# Nanobody design against ribosomal protein bL28

The chosen site on bL28, a protein of the bacterial large ribosomal subunit, posed a mixed chemical problem. Nonpolar side chains lay among charged groups and backbone atoms across two strands, their connecting loop and nearby helices. A binder had to cover the former without leaving the latter short of hydrogen-bond partners. All structures and effects on binding described here were computed, not measured, and may be mistaken.

Target sequence: MSRKCAVTGKGVQTGNNVSHANNKSRRRWLPNLQETSLLSDTLGRMVRLRLSTNGIRTIEHKGGLDAALLDIPDARLNQDARRVKKQIQKAIEAKKATA

Starting nanobody: DVQLVESGGGLVQPGGSLRLSCAASGDISRIAILGWYRQAPGKQRELVATISRSGFIHYADSVKGRFTISRDNAKNTVYLQMNSLRPEDTAVYYCNAVTQRPGMKGKKYWGQGTLVTVSS

Residues are numbered sequentially along each chain, not by an antibody scheme. Every change was made in the nanobody, and CDR1, CDR2 and CDR3 are its binding loops. Each trial was built on, and compared with, the best design so far.

Trial 1. I33L, S52T and M104P were combined. I33 (CDR1) had packed on target L39, G44 and R45, and S52 (CDR2) had hydrogen-bonded to target D41. M104 (CDR3) had paired its backbone with target L39 and touched I59, E60 and G64. The modelled interface deteriorated, and no reliable pose emerged. Proline may have disrupted the backbone pairing, but no single change could be blamed.

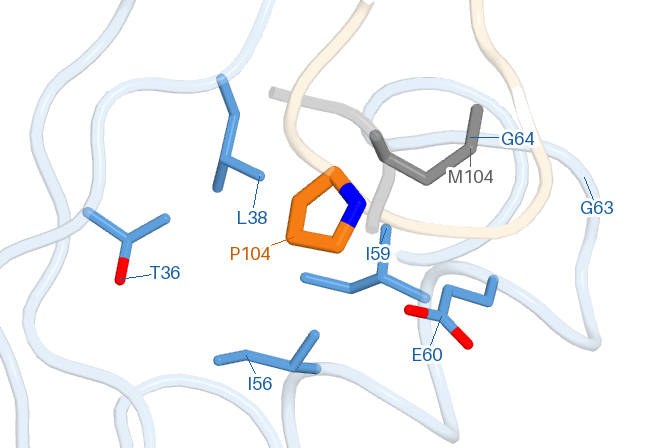
M104P near target L38, I56, I59 and E60, with the old side chain gray, the new one orange and target residues blue. Each close-up shows one of several predicted models, with close polar atoms joined by dashes; a bond that most other predictions lack is treated as absent in the text.

Trial 2. R53K and F56W in CDR2 accompanied G103F in CDR3. The R53 backbone had bonded to target D41, F56 had packed on target T42, I92 and K95, and G103 had grazed target L38, I56 and E60. The set was predicted to be harmful, and its placement was uncertain. Either larger ring might have caused crowding.

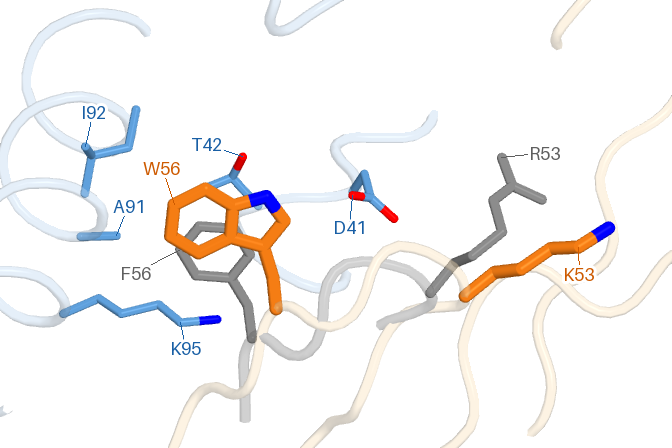
F56W and R53K with target D41, T42, I92 and K95.

Trial 3. I33V, S54H and F56I altered the packing on target L39, G44 and R45, a CDR2 hydrogen bond to target D41, and the ring against target I92, respectively. These changes were expected to hurt. No dependable pose was found, perhaps because two nonpolar side chains shrank while a small hydroxyl group was lost.

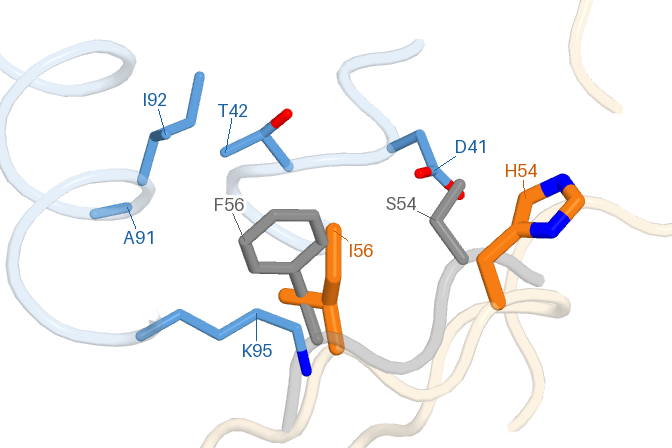
F56I and S54H, overlaid on the earlier design's pose, with target D41, T42, I92 and K95.

Trial 4. V98A shortened a CDR3 side chain that had rested on target L39. The modelled interface deteriorated, and the nanobody could not be placed with confidence. In this background, the two methyl groups of valine may have supplied needed nonpolar contact.

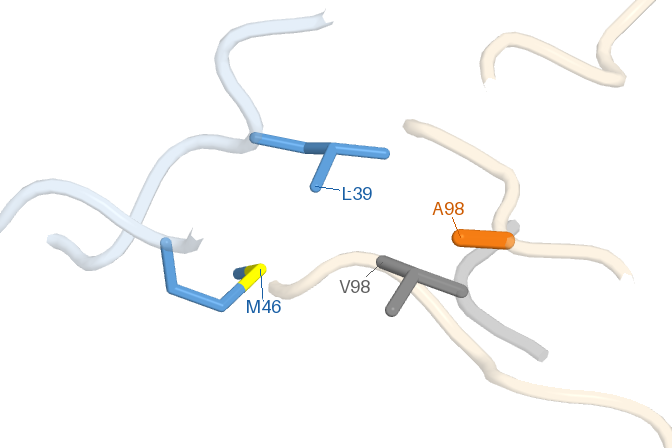
V98A beside target L39 and M46.

Trial 5. S54A, G55Y and K105R were tested together. S54 had bonded to target D41, the G55 backbone (CDR2) to target K95, and K105 (CDR3) had touched target T36. The combination was predicted to be harmful and left the pose unresolved. Losing the hydroxyl or restricting the flexible glycine position could each have contributed.

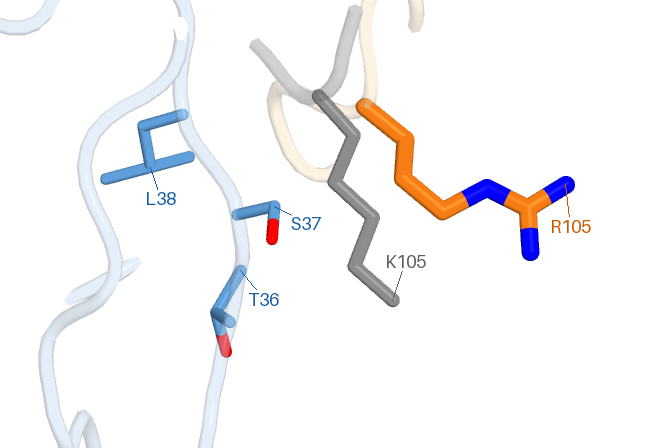
K105R near target T36, S37 and L38.

Trial 6. G106K put a long, positive side chain in CDR3, where glycine had only brushed target S37, L39 and M46. It was expected to hurt. No trustworthy pose resulted, although a charge might plausibly have sat poorly beside this largely nonpolar patch.

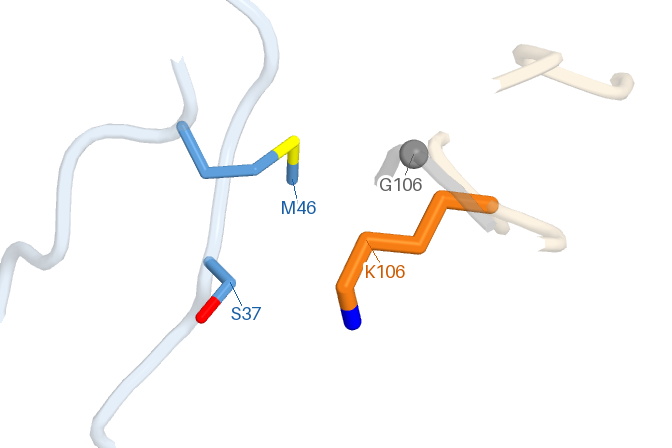
G106K beside target S37 and M46.

Trial 7. S52Y, G55S and G103S replaced the serine that bonded to both backbone and side chain of target D41, and the glycines near target K95 and E60. The modelled interface deteriorated, with no settled binding position. Tyrosine was probably too long to reproduce the serine bonds, though its effect was not isolated.

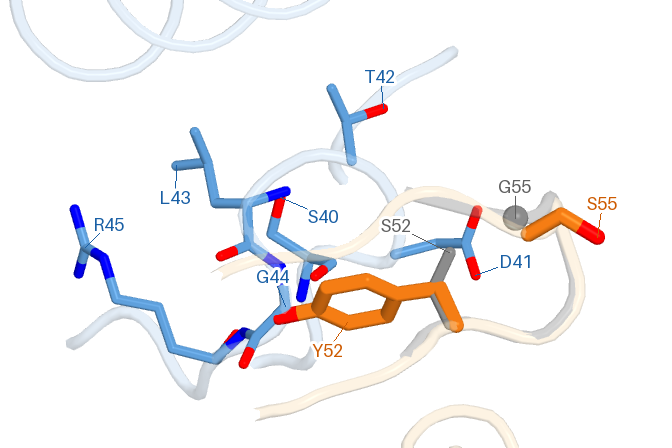
S52Y and G55S, overlaid on the earlier design's pose, with the target segment from S40 to R45.

Trial 8. K105E reversed the charge of the residue that had packed on target T36. The prediction was that this would be harmful. No credible pose was obtained, and the one earlier contact, with a neutral residue, did not explain the result.

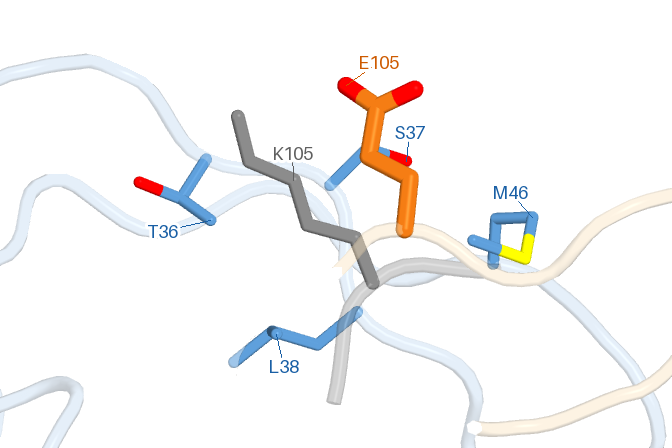
K105E with target T36, S37, L38 and M46.

Trial 9. A32D, I33V and S52R changed two CDR1 residues that had packed on target L39, along with the serine at target D41. Together they were expected to hurt, and the pose was again doubtful. Arginine complemented aspartate in charge but may have been too large here; the other changes could also have mattered.

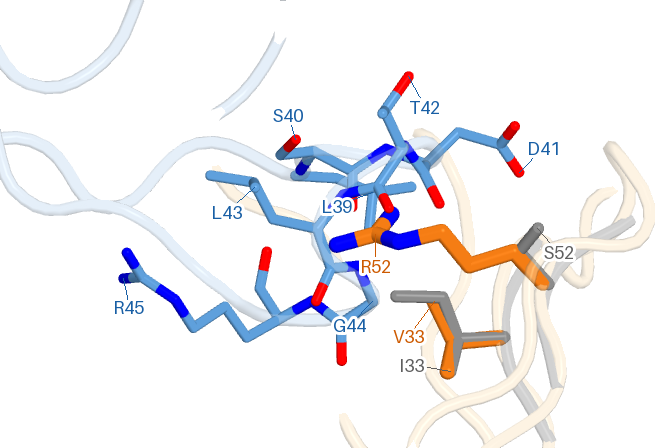
I33V and S52R, overlaid on the earlier design's pose, with target L39, D41, G44 and R45.

Trial 10. F56I alone replaced the ring that had lain against target T42, I92 and K95. The modelled interface deteriorated and lacked a reliable pose. Isoleucine stayed nonpolar, so the reach or flat shape of phenylalanine probably mattered. This change might also have accounted for trial 3.

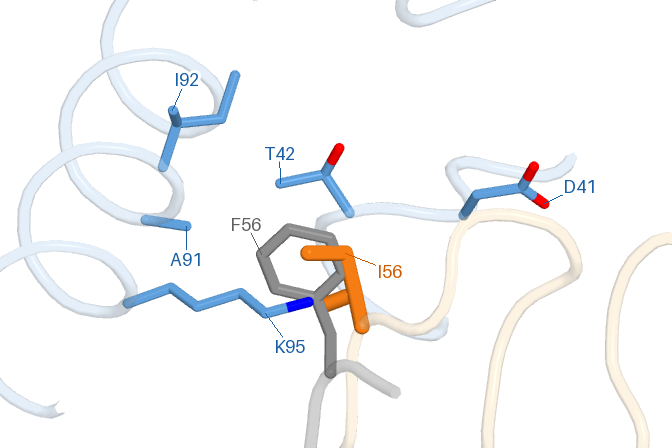
F56I among target T42, I92 and K95.

Trial 11. F56T exchanged the same ring for a small, polar side chain. It was predicted to be harmful, with no convincing placement. Like isoleucine, threonine was probably too short to span the target loop at T42 and the helix at I92.

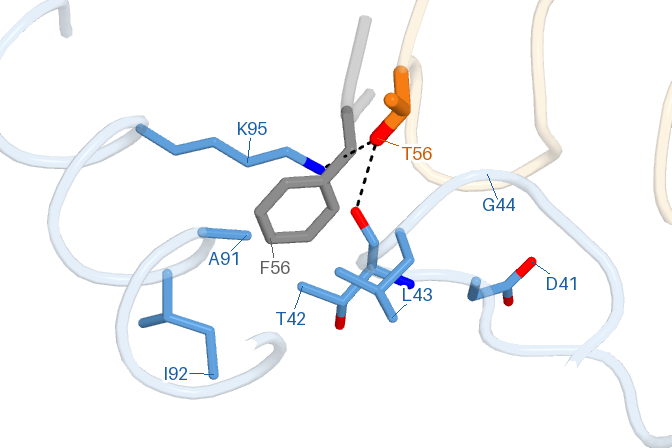
F56T with target T42, L43, I92 and K95.

Trial 12. R53K was tested alone, at a position that had bonded to target D41 through its backbone. The change was predicted to be harmless, with no clear gain, and was not kept. K53 made the same bond, as suited a contact independent of the side chain, while binder M104 lost touch with target G64. This pointed to the other two changes as likelier causes in trial 2.

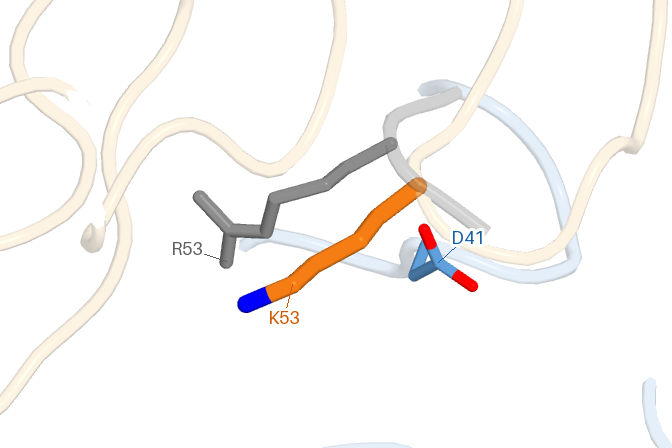
R53K beside target D41.

Trial 13. V98M lengthened the side chain that had packed on target L39. The modelled interface improved, and this variant replaced the starting sequence as the best design so far. M98 packed instead on target R45 and M46, although binder S52 lost its bond to the D41 backbone. The flexible, nonpolar methionine probably reached strand surface that valine and alanine could not.

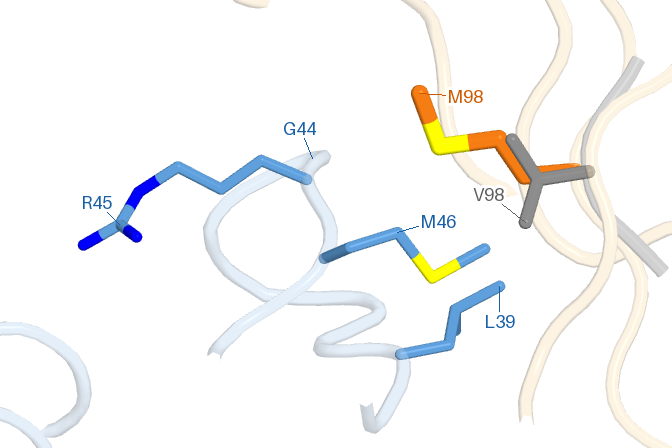
V98M with target L39, G44, R45 and M46.

Trial 14. G55F, G103L and K105P changed residues that had only lightly touched target K95, E60 and S37, respectively. The modelled interface deteriorated sharply, and no dependable pose remained. Replacing two glycines and adding a proline may have distorted the loops, but the three effects could not be separated.

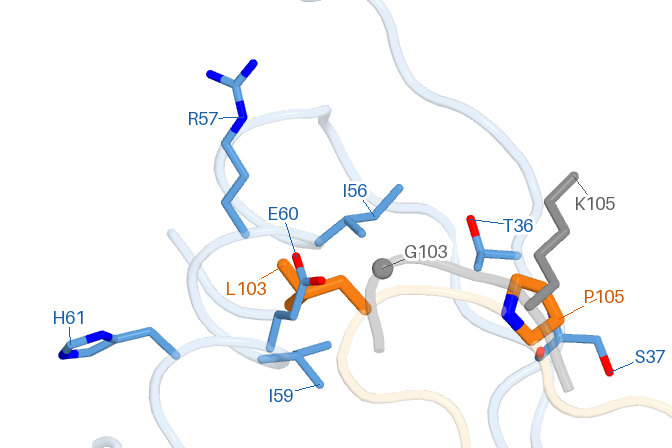
G103L and K105P, overlaid on the earlier design's pose, with target T36, S37, I56 and E60.

Trial 15. T99V swapped a hydroxyl for a methyl group at a CDR3 position that had grazed target L39 and M46. It was expected to help and was carried forward. V99 itself made only faint contact with L39, but binder M104 gained packing on target L38, I56 and I59. The benefit was probably indirect, perhaps through the shape of CDR3.

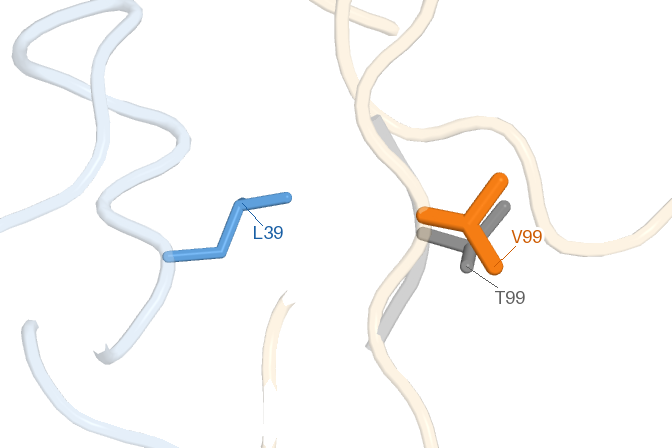
T99V near target L39.

Trial 16. I33L, G106Y and K108E were combined. I33 had packed on target L39 and G44, G106 had skimmed target S37 and M46, and K108 (CDR3) had rested on target M46. The set was predicted to be helpful and became the best design so far. L33 added contact with R45, Y106 packed on L39 and M46, and E108 had no stable partner. Binder T50 gained a bond to the target G44 backbone, and the binder R53 and S54 backbones bonded to target D41. Binder H58 lost its bonds to target T42 and L43, and binder F56 left target I92. Tyrosine may have suited the patch better than lysine had in trial 6, but credit belonged to the set.

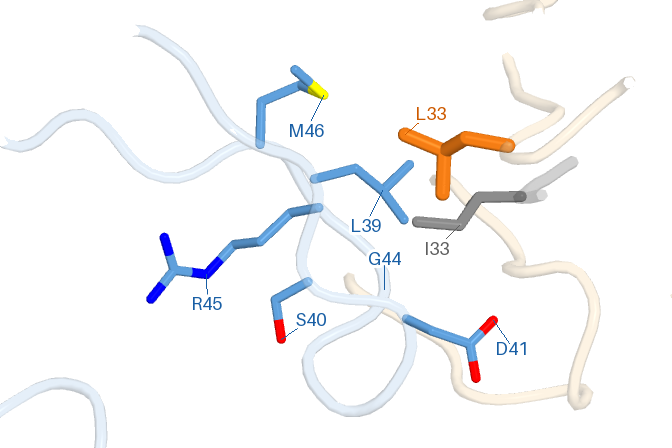
I33L with target L39, G44, R45 and M46.

Trial 17. M104P alone replaced the methionine that had packed on target L38, I56, I59, E60 and G64. It was expected to hurt and was dropped. Proline lost I59 and G64, and the binder G103 backbone no longer bonded to target E60. The short, rigid ring probably both underfilled the site and shifted the adjacent backbone.

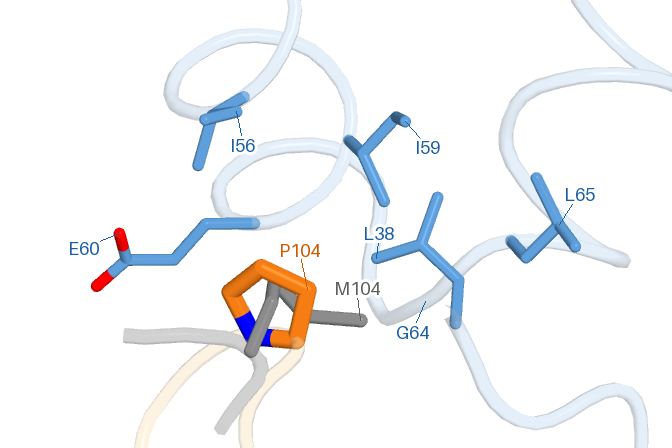
M104P among target L38, I56, I59, E60 and G64.

Trial 18. A32D, H58N and M98A were made together. A32 had brushed target L39, H58 (CDR2) had packed on target R45, and M98 on target M46. The modelled interface improved, and all three were kept. D32 packed on L39, N58 bonded to the target L43 backbone and packed on G44, and A98 made little contact. Binder F56 traded target D41 for I92, while binder Y106 left target L39 to pack on and bond to S37. The asparagine amide may have suited the loop backbone, though no change was isolated. Alanine at 98 had been predicted to hurt in trial 4, so its effect probably depended on its neighbors, perhaps including Y106.

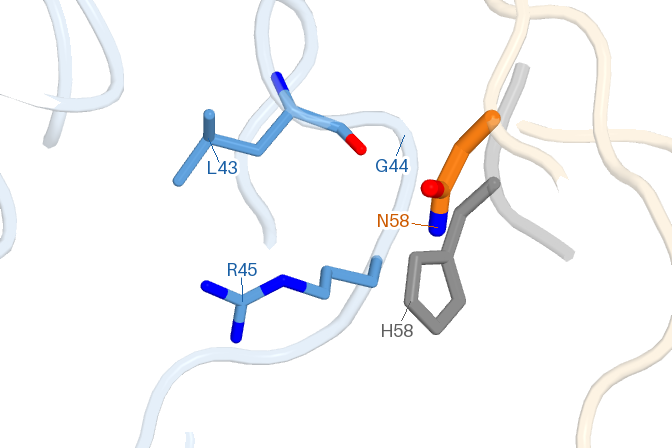
H58N beside target L43, G44 and R45.

Trial 19. M104P was tested in the updated background, where methionine still touched target L38, I56, I59, E60 and G64. It was predicted to be strongly harmful and was discarded. Proline retained only L38 and I56, and the bond from binder G103 to target E60 was lost again. New packing of binder Y106 on target L38 and L39 apparently could not replace the reach of methionine.

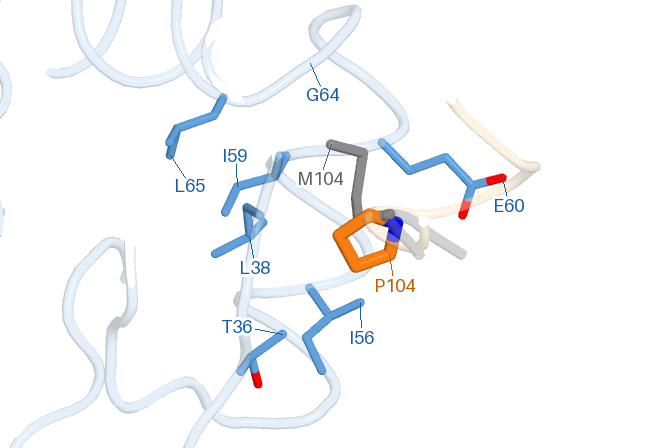
M104P with target L38, I56, I59, E60 and G64.

The best design overall came from trial 18 and carried A32D, I33L, H58N, V98A, T99V, G106Y and K108E. Its modelled interface was much improved over the start and was predicted with confidence.

Final nanobody: DVQLVESGGGLVQPGGSLRLSCAASGDISRIDLLGWYRQAPGKQRELVATISRSGFINYADSVKGRFTISRDNAKNTVYLQMNSLRPEDTAVYYCNAAVQRPGMKYKEYWGQGTLVTVSS

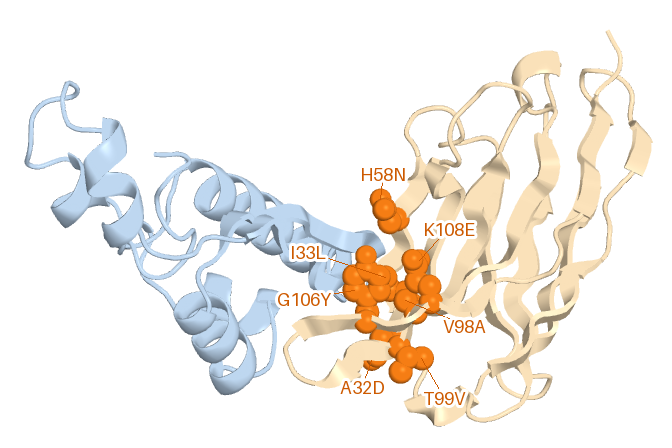
The final complex, with the target pale blue, the binder pale orange and side chains that differ from the start as orange spheres.

The predictions favored small polar groups around the target loop. Binder S52 and S54, with the R53 and S54 backbones, held target D41, while binder T50 and N58 bonded to the backbones of target G44 and L43. Position 53 accepted arginine or lysine. Larger nonpolar side chains were favored on either side: phenylalanine at 56 against target T42, I92 and K95, and a long, flexible methionine at 104 against target L38, I56 and I59. Binder D32, L33 and Y106 covered the target strands, though each arrived in a group of changes. Valine was preferred to threonine at 99, and the preference at 98 appeared to depend on context.

The predictions argued against proline at 104, smaller side chains at 56 and, in the starting background, glutamate at 105 or lysine at 106. With less certainty, because these were changed only in combination, they favored keeping serine at 52 and 54 and glycine at 55 and 103.